Client: The target is a NUDIX domain-containing protein from Bacillota: MIRKSSALIINNNKMLVVKKKKNPTHYILPGGKIENSETPLDALKRELNEEINLNTVDNDFDFLGIFYTNSQFENSQLETYLFHLNNKKINGEIIIGREIGSYEWISLDDGQRSDLSSGITEFAIKEALKIGNKNDE

The starting nanobody, numbered sequentially along its chain, is: QVQLVEYGGGSVQAGGYLRLSCVASGSKLSYYDMGWYRQAPGKERELVASIPVQGPTKYADSVKGRFTISRDNAKNTVYLQMNSLKPEDTAVYYCAALDLVRGNEEYWGQGTQVTVSS

The two are predicted to dock like this:
Amino acid sequence: MIRKSSALIINNNKMLVVKKKKNPTHYILPGGKIENSETPLDALKRELNEEINLNTVDNDFDFLGIFYTNSQFENSQLETYLFHLNNKKINGEIIIGREIGSYEWISLDDGQRSDLSSGITEFAIKEALKIGNKNDE
Amino acid sequence: QVQLVEYGGGSVQAGGYLRLSCVASGSKLSYYDMGWYRQAPGKERELVASIPVQGPTKYADSVKGRFTISRDNAKNTVYLQMNSLKPEDTAVYYCAALDLVRGNEEYWGQGTQVTVSS
Repeated sequence: MIRKSSALIINNNKMLVVKKKKNPTHYILPGGKIENSETPLDALKRELNEEINLNTVDNDFDFLGIFYTNSQFENSQLETYLFHLNNKKINGEIIIGREIGSYEWISLDDGQRSDLSSGITEFAIKEALKIGNKNDE
Repeated sequence: QVQLVEYGGGSVQAGGYLRLSCVASGSKLSYYDMGWYRQAPGKERELVASIPVQGPTKYADSVKGRFTISRDNAKNTVYLQMNSLKPEDTAVYYCAALDLVRGNEEYWGQGTQVTVSS
């Protein structure tokens, strides 16, 4: 079991996704593996700083739940702690870290693309849409 | 660390209703699986209702159909609506939180007394 923390970062009905330089074929959510001594939230804060140069505190996030997908590369199940960056607006250009090759703001309305990771297509878009619907209530 | 304070306890006649509130401070409620427990004098503490971050609410058989647990993360509050109260529901009611994202610690409120008279 590989444990990860990932963030939904949403602006104007678009979700932030990134590509790692070492794995340039698919976009993934910002985030990464939870290290041995880290909590899920500590790992997320560290990864957001490293990947997109974003400084955050606990209160910037809402926790959405734990989601499971399969990883062919690691021959194991992925366990993802999913958070929503709720109390911090991202203005202007994303400043990506050295491990990130590119980023994109993808539409929640476009449906599925072949260059999106299974985490994005299996749970992240659905969870982002739920957040939009709750805001209408 | 989250702090939990229960409100809404009191005395009521059988067949009546009460609404308990559990107000959280020092942390966001969305980080926690939440529950209401109760303990009558001389008895073990028992789960009454739980509301996880993800998944369905659960109820003890003795309260199904009468009690409803809910949460409002924006107000950092969990509720227990208690309808059709019975003398057997008399107990101290405790709010409890399990931290899912920062170390799996359990936190408890001080409890609030509910007394149901015949």

Consultant: All structures and binding effects discussed here are computed predictions, not laboratory measurements.

Client: Is L100V/V101S tolerated without loss of affinity?

Consultant: No, predicted affinity drops. In the starting binder's CDR3, Leu100 rests on target Phe63, while Val101 touches Phe63 and Phe83 and hydrogen-bonds through its backbone to Thr39 and Leu41. The variant cannot be placed reliably. Reduced hydrophobic coverage is a plausible cause, but neither mutation can be singled out.

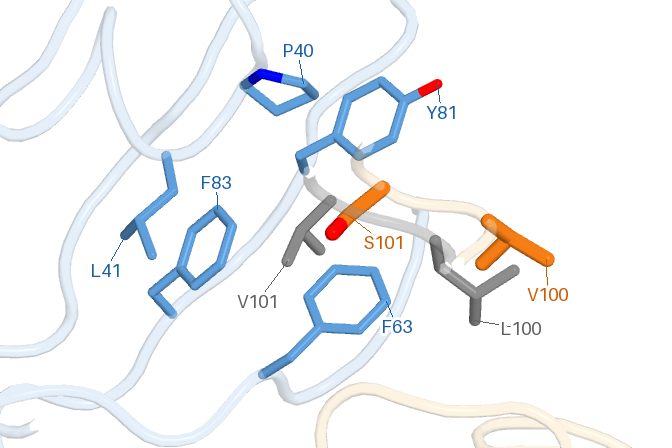
L100V/V101S near target Leu41, Phe63 and Phe83, with old side chains gray, new ones orange and target residues blue. Dashes in these pictures mark polar contacts in a single prediction; the text goes by what most predictions agree on, which may be fewer bonds.

Client: How does V101Y affect the thermodynamic favourability of binding?

Consultant: It falls sharply in the prediction, and no dependable binding arrangement emerges. Tyrosine may be too bulky for the spot valine occupies against target Phe63 and Phe83, where the binder's backbone also has to approach closely.

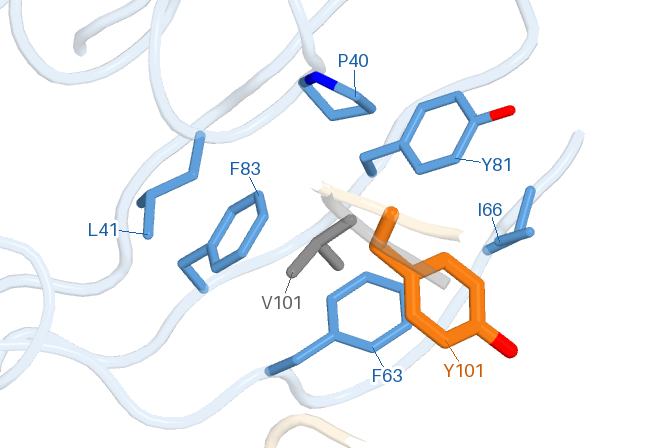
V101Y beside target Pro40, Leu41, Phe63 and Phe83.

Client: Quick check on Y31F: gain, loss, or wash?

Consultant: A large predicted gain, and this becomes the baseline. In CDR1, Tyr31 touches target Leu41 and Phe63 and hydrogen-bonds to the backbone of Asp58 and Phe61. Phe31 gives up those bonds but nestles against all four residues and Asp62. Binder Ser30 also gains a hydrogen bond to Asp62, and Val101 settles against Leu41. The ring probably seats better without its hydroxyl.

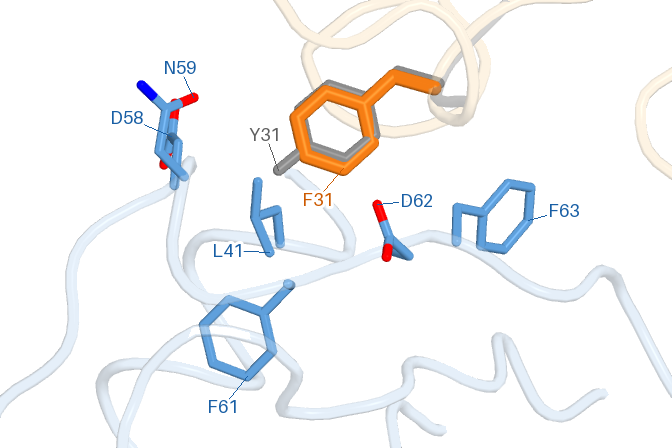
Y31F among target Leu41, Asp58, Phe61, Asp62 and Phe63.

Client: Does F31Y/D33N lose or gain affinity relative to the baseline?

Consultant: It is predicted to lose affinity. Tyr31 resumes its earlier contacts, and binder Ser30 no longer lies snugly against target Asp62. Binder residue 33 has no stable target contact in either form, so the restored hydroxyl is the likelier cause, given the previous step.

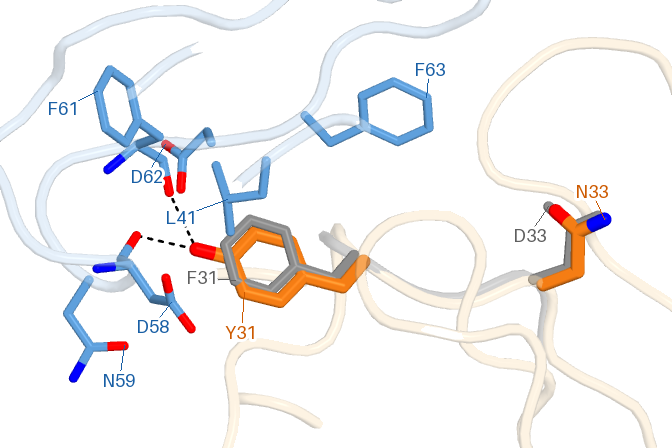
F31Y/D33N with target Leu41, Asp58, Phe61 and Phe63.

Client: Is the binder worse after V101Q?

Consultant: Yes, it is expected to bind worse. Gln101 touches target Pro40 and Phe83 and hydrogen-bonds to the Leu41 backbone, but lacks valine's packing against Leu41 and Phe63 and its bond to Thr39. Neighbouring binder Arg102 also loses its Leu41 contact and its salt bridge to Asp58. A longer, polar side chain seems ill suited to this hydrophobic patch.

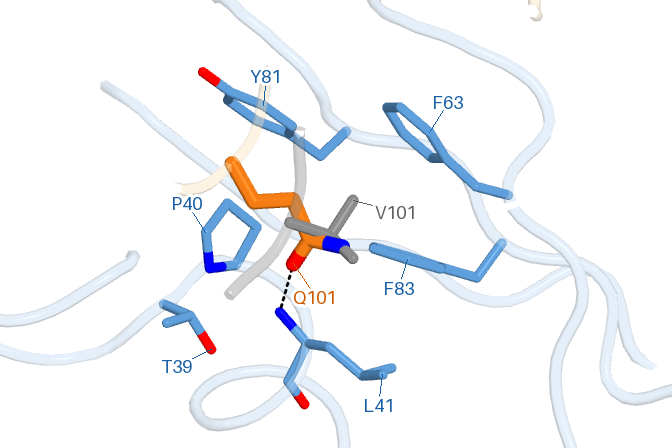
V101Q near target Thr39, Pro40, Leu41, Phe63 and Phe83.

Client: Is S30Y/L100I a stronger or weaker binder than the baseline?

Consultant: Much weaker, by prediction, with no trustworthy pose to inspect. In the baseline, Ser30 hydrogen-bonds to target Asp62 and Leu100 touches Phe63. A large ring could crowd the first site, or isoleucine's earlier branching could disturb the second, but this step cannot separate them.

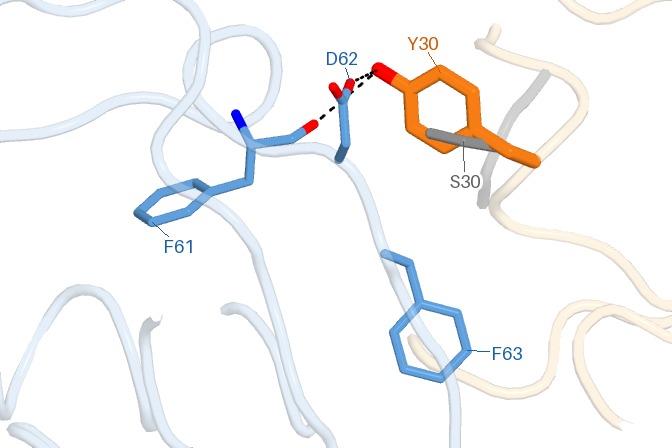
S30Y beside target Phe61, Asp62 and Phe63.

Client: Is S30N tolerated without loss of affinity?

Consultant: Yes, predicted affinity is about unchanged. Asn30 trades serine's hydrogen bond to target Asp62 for one to the Phe63 backbone and touches both residues. One small polar side chain apparently substitutes for another. The baseline keeps Ser30.

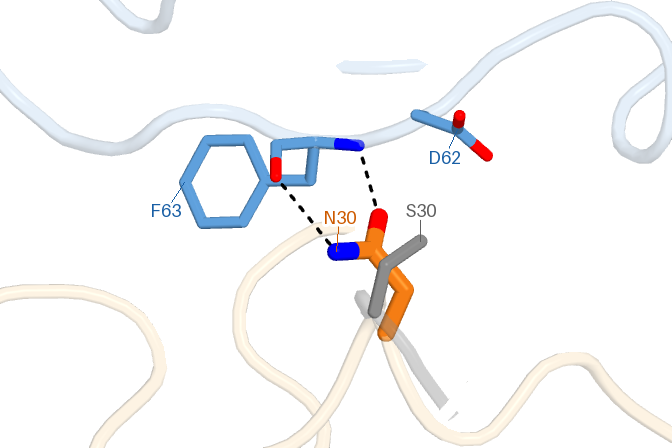
S30N beside target Asp62 and Phe63.

Client: What does F31Y/V101A do to the favourability of binding?

Consultant: Computed favourability goes down steeply, and the binder's placement becomes uncertain. The mutations restore the disfavoured hydroxyl and shorten the side chain that covers target Leu41, Phe63 and Phe83. Both positions meet the same hydrophobic patch, so their costs may compound.

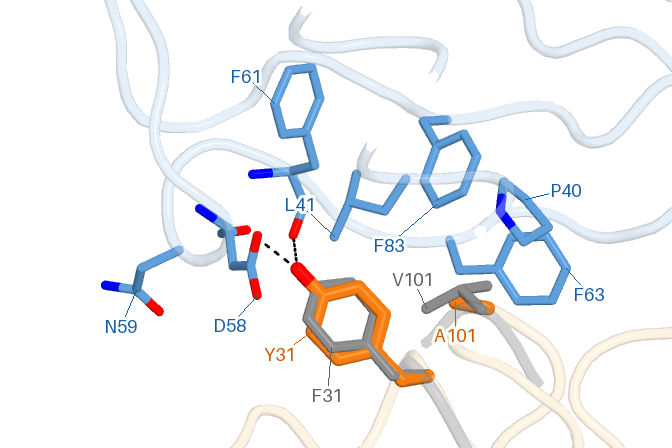
F31Y/V101A with target Leu41, Asp58, Phe61, Phe63 and Phe83.

Client: And K28M/F31K: gain, loss, or wash?

Consultant: A large predicted loss, without a credible bound arrangement. Binder Lys28 in CDR1 forms a salt bridge with target Asp62 and hydrogen-bonds to the backbone of Asn59 and Phe61, which methionine's side chain cannot reproduce. Lys31 meanwhile puts a charge where a ring meets Leu41 and Phe63. Either change could be responsible.

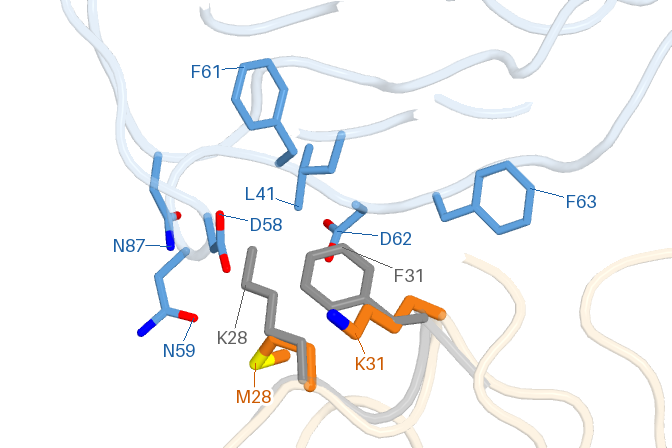
K28M/F31K laid onto the earlier design's pose, near target Leu41, Asn59, Phe61, Asp62 and Phe63.

Client: Does E105K/E106T lose or gain affinity against the baseline?

Consultant: It gains predicted affinity and becomes the baseline, retaining Phe31. Neither CDR3 position contacts the target consistently before or after, so contacts do not explain the result. Removing two negative charges and adding a positive one might suit a site containing target Asp58, Asp60 and Asp62, but that is an inference.

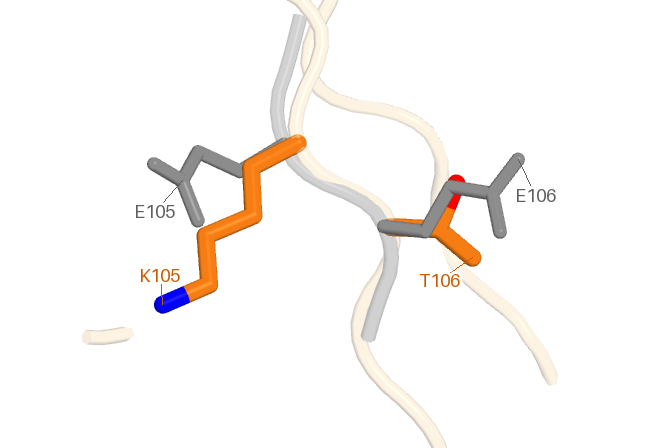
E105K/E106T on the binder, with no target residue close enough to draw.

Client: Does K28H make the binder worse than this baseline?

Consultant: Yes, modelled binding is worse. His28 still touches target Asn59 and bonds to the Phe61 backbone, but loses the Asn59 backbone bond, and the Asp62 salt bridge becomes a hydrogen bond. Being shorter and mostly neutral, histidine probably replaces lysine only partly.

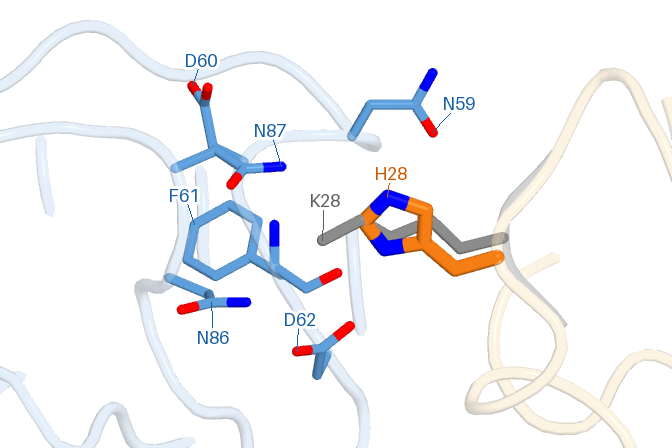
K28H near target Asn59, Phe61 and Asp62.

Client: Is S30M/R102L stronger or weaker?

Consultant: Far weaker in the prediction. Met30 still touches target Asp62 but lacks the hydrogen bonds that Ser30 makes in this baseline to Asp62 and the Phe63 backbone. Leu102 keeps arginine's contact with target Leu41 but forfeits the Asp58 salt bridge. Packing alone seems a poor substitute for these polar interactions, though each mutation's share is unknown.

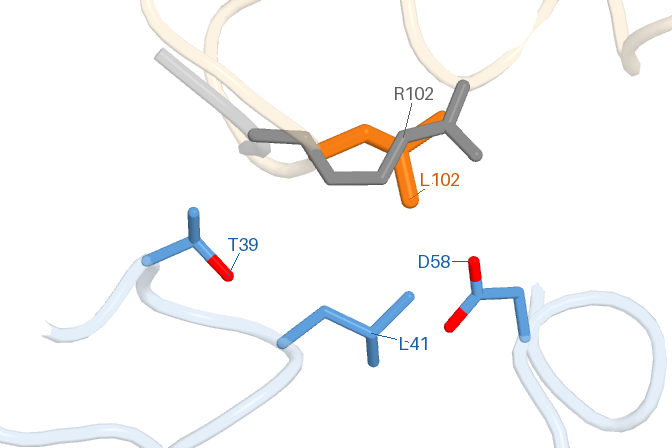
R102L near target Thr39, Leu41 and Asp58.

Client: Can the binder take Q54W without losing affinity?

Consultant: No, predicted affinity falls a long way. Gln54 in CDR2 lies against target Gly65 and hydrogen-bonds to the Ile66 backbone. Trp54 touches Gly65 and Phe67 but loses that bond, and binder Phe31 loses contact with Asp58. This stretch of strand appears to need a polar partner more than extra aromatic surface.

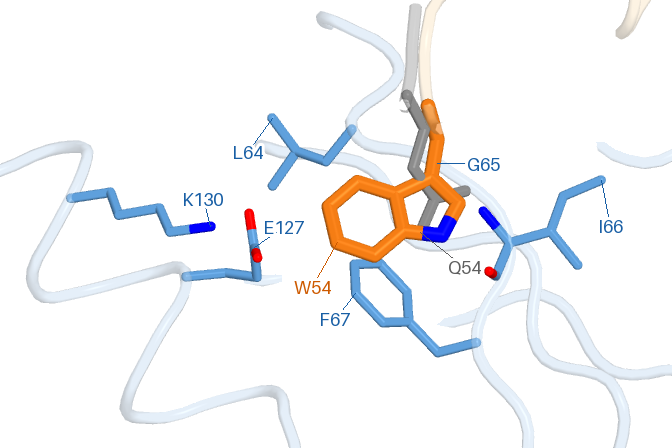
Q54W beside target Leu64, Gly65, Ile66 and Phe67.

Client: How is the favourability of binding affected by S30N/L98K?

Consultant: It is essentially unaffected in the prediction, so the baseline stays. Asn30 again touches target Asp62 and Phe63, keeping the Phe63 backbone bond while dropping the one to Asp62. Binder residue 98 in CDR3 has no lasting target contact as leucine or lysine.

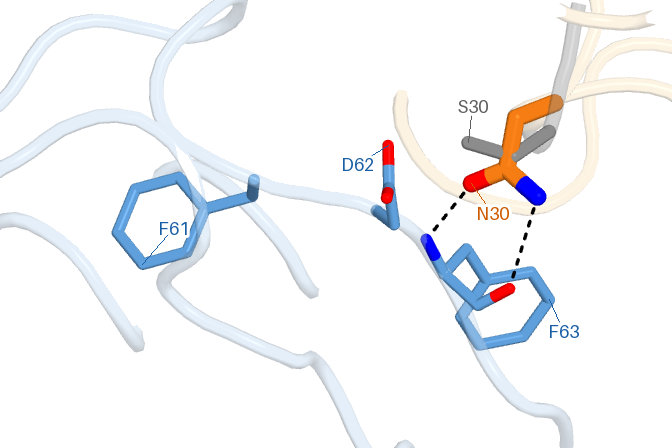
S30N with target Phe61, Asp62 and Phe63.

Client: K28S/Q54S: gain, loss, or wash?

Consultant: A heavy predicted loss. Ser28 only grazes target Asp62, and Ser54 only brushes Leu64, Gly65 and Ile66. The salt bridge and backbone hydrogen bonds of the longer side chains disappear, as does binder Phe31's contact with Asp58. Serine is polar but presumably too short to reach.

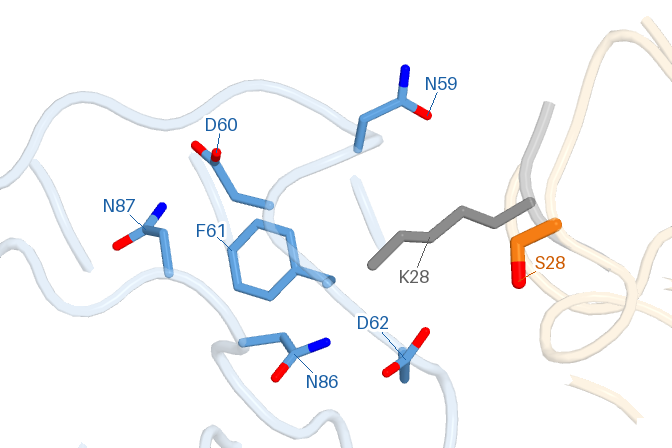
K28S near target Asn59, Phe61 and Asp62.

Client: Which design is best overall?

Consultant: The one carrying Y31F/E105K/E106T. It is predicted to bind far better than the start, with moderate confidence in its interface: QVQLVEYGGGSVQAGGYLRLSCVASGSKLSFYDMGWYRQAPGKERELVASIPVQGPTKYADSVKGRFTISRDNAKNTVYLQMNSLKPEDTAVYYCAALDLVRGNKTYWGQGTQVTVSS

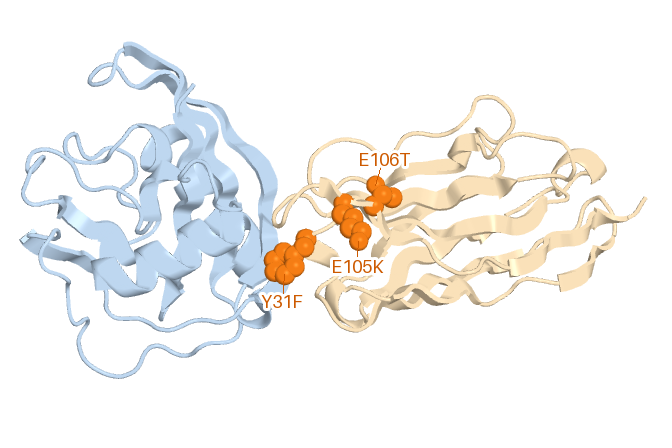
The whole complex, target pale blue and binder pale orange, with the Y31F/E105K/E106T side chains as orange spheres.

Client: What does this target want from a binder?

Consultant: The predictions favour well-fitted hydrophobic side chains over target Leu41, Phe63 and Phe83: phenylalanine at binder position 31 and compact valine at 101, with Val53 and Leu100 also touching Phe63. Around these they favour polar groups with enough reach: Lys28 for target Asp62 and the nearby backbone, Gln54 for the Ile66 backbone, and probably Arg102 for Asp58. Binder position 30 accepts serine or asparagine, and Lys105 with Thr106 is favoured as a pair, perhaps through charge.

They disfavour tyrosine at 31, bulky or polar replacements at 101, and exchanging the surrounding salt bridges and hydrogen bonds for hydrophobic bulk or side chains too short to reach.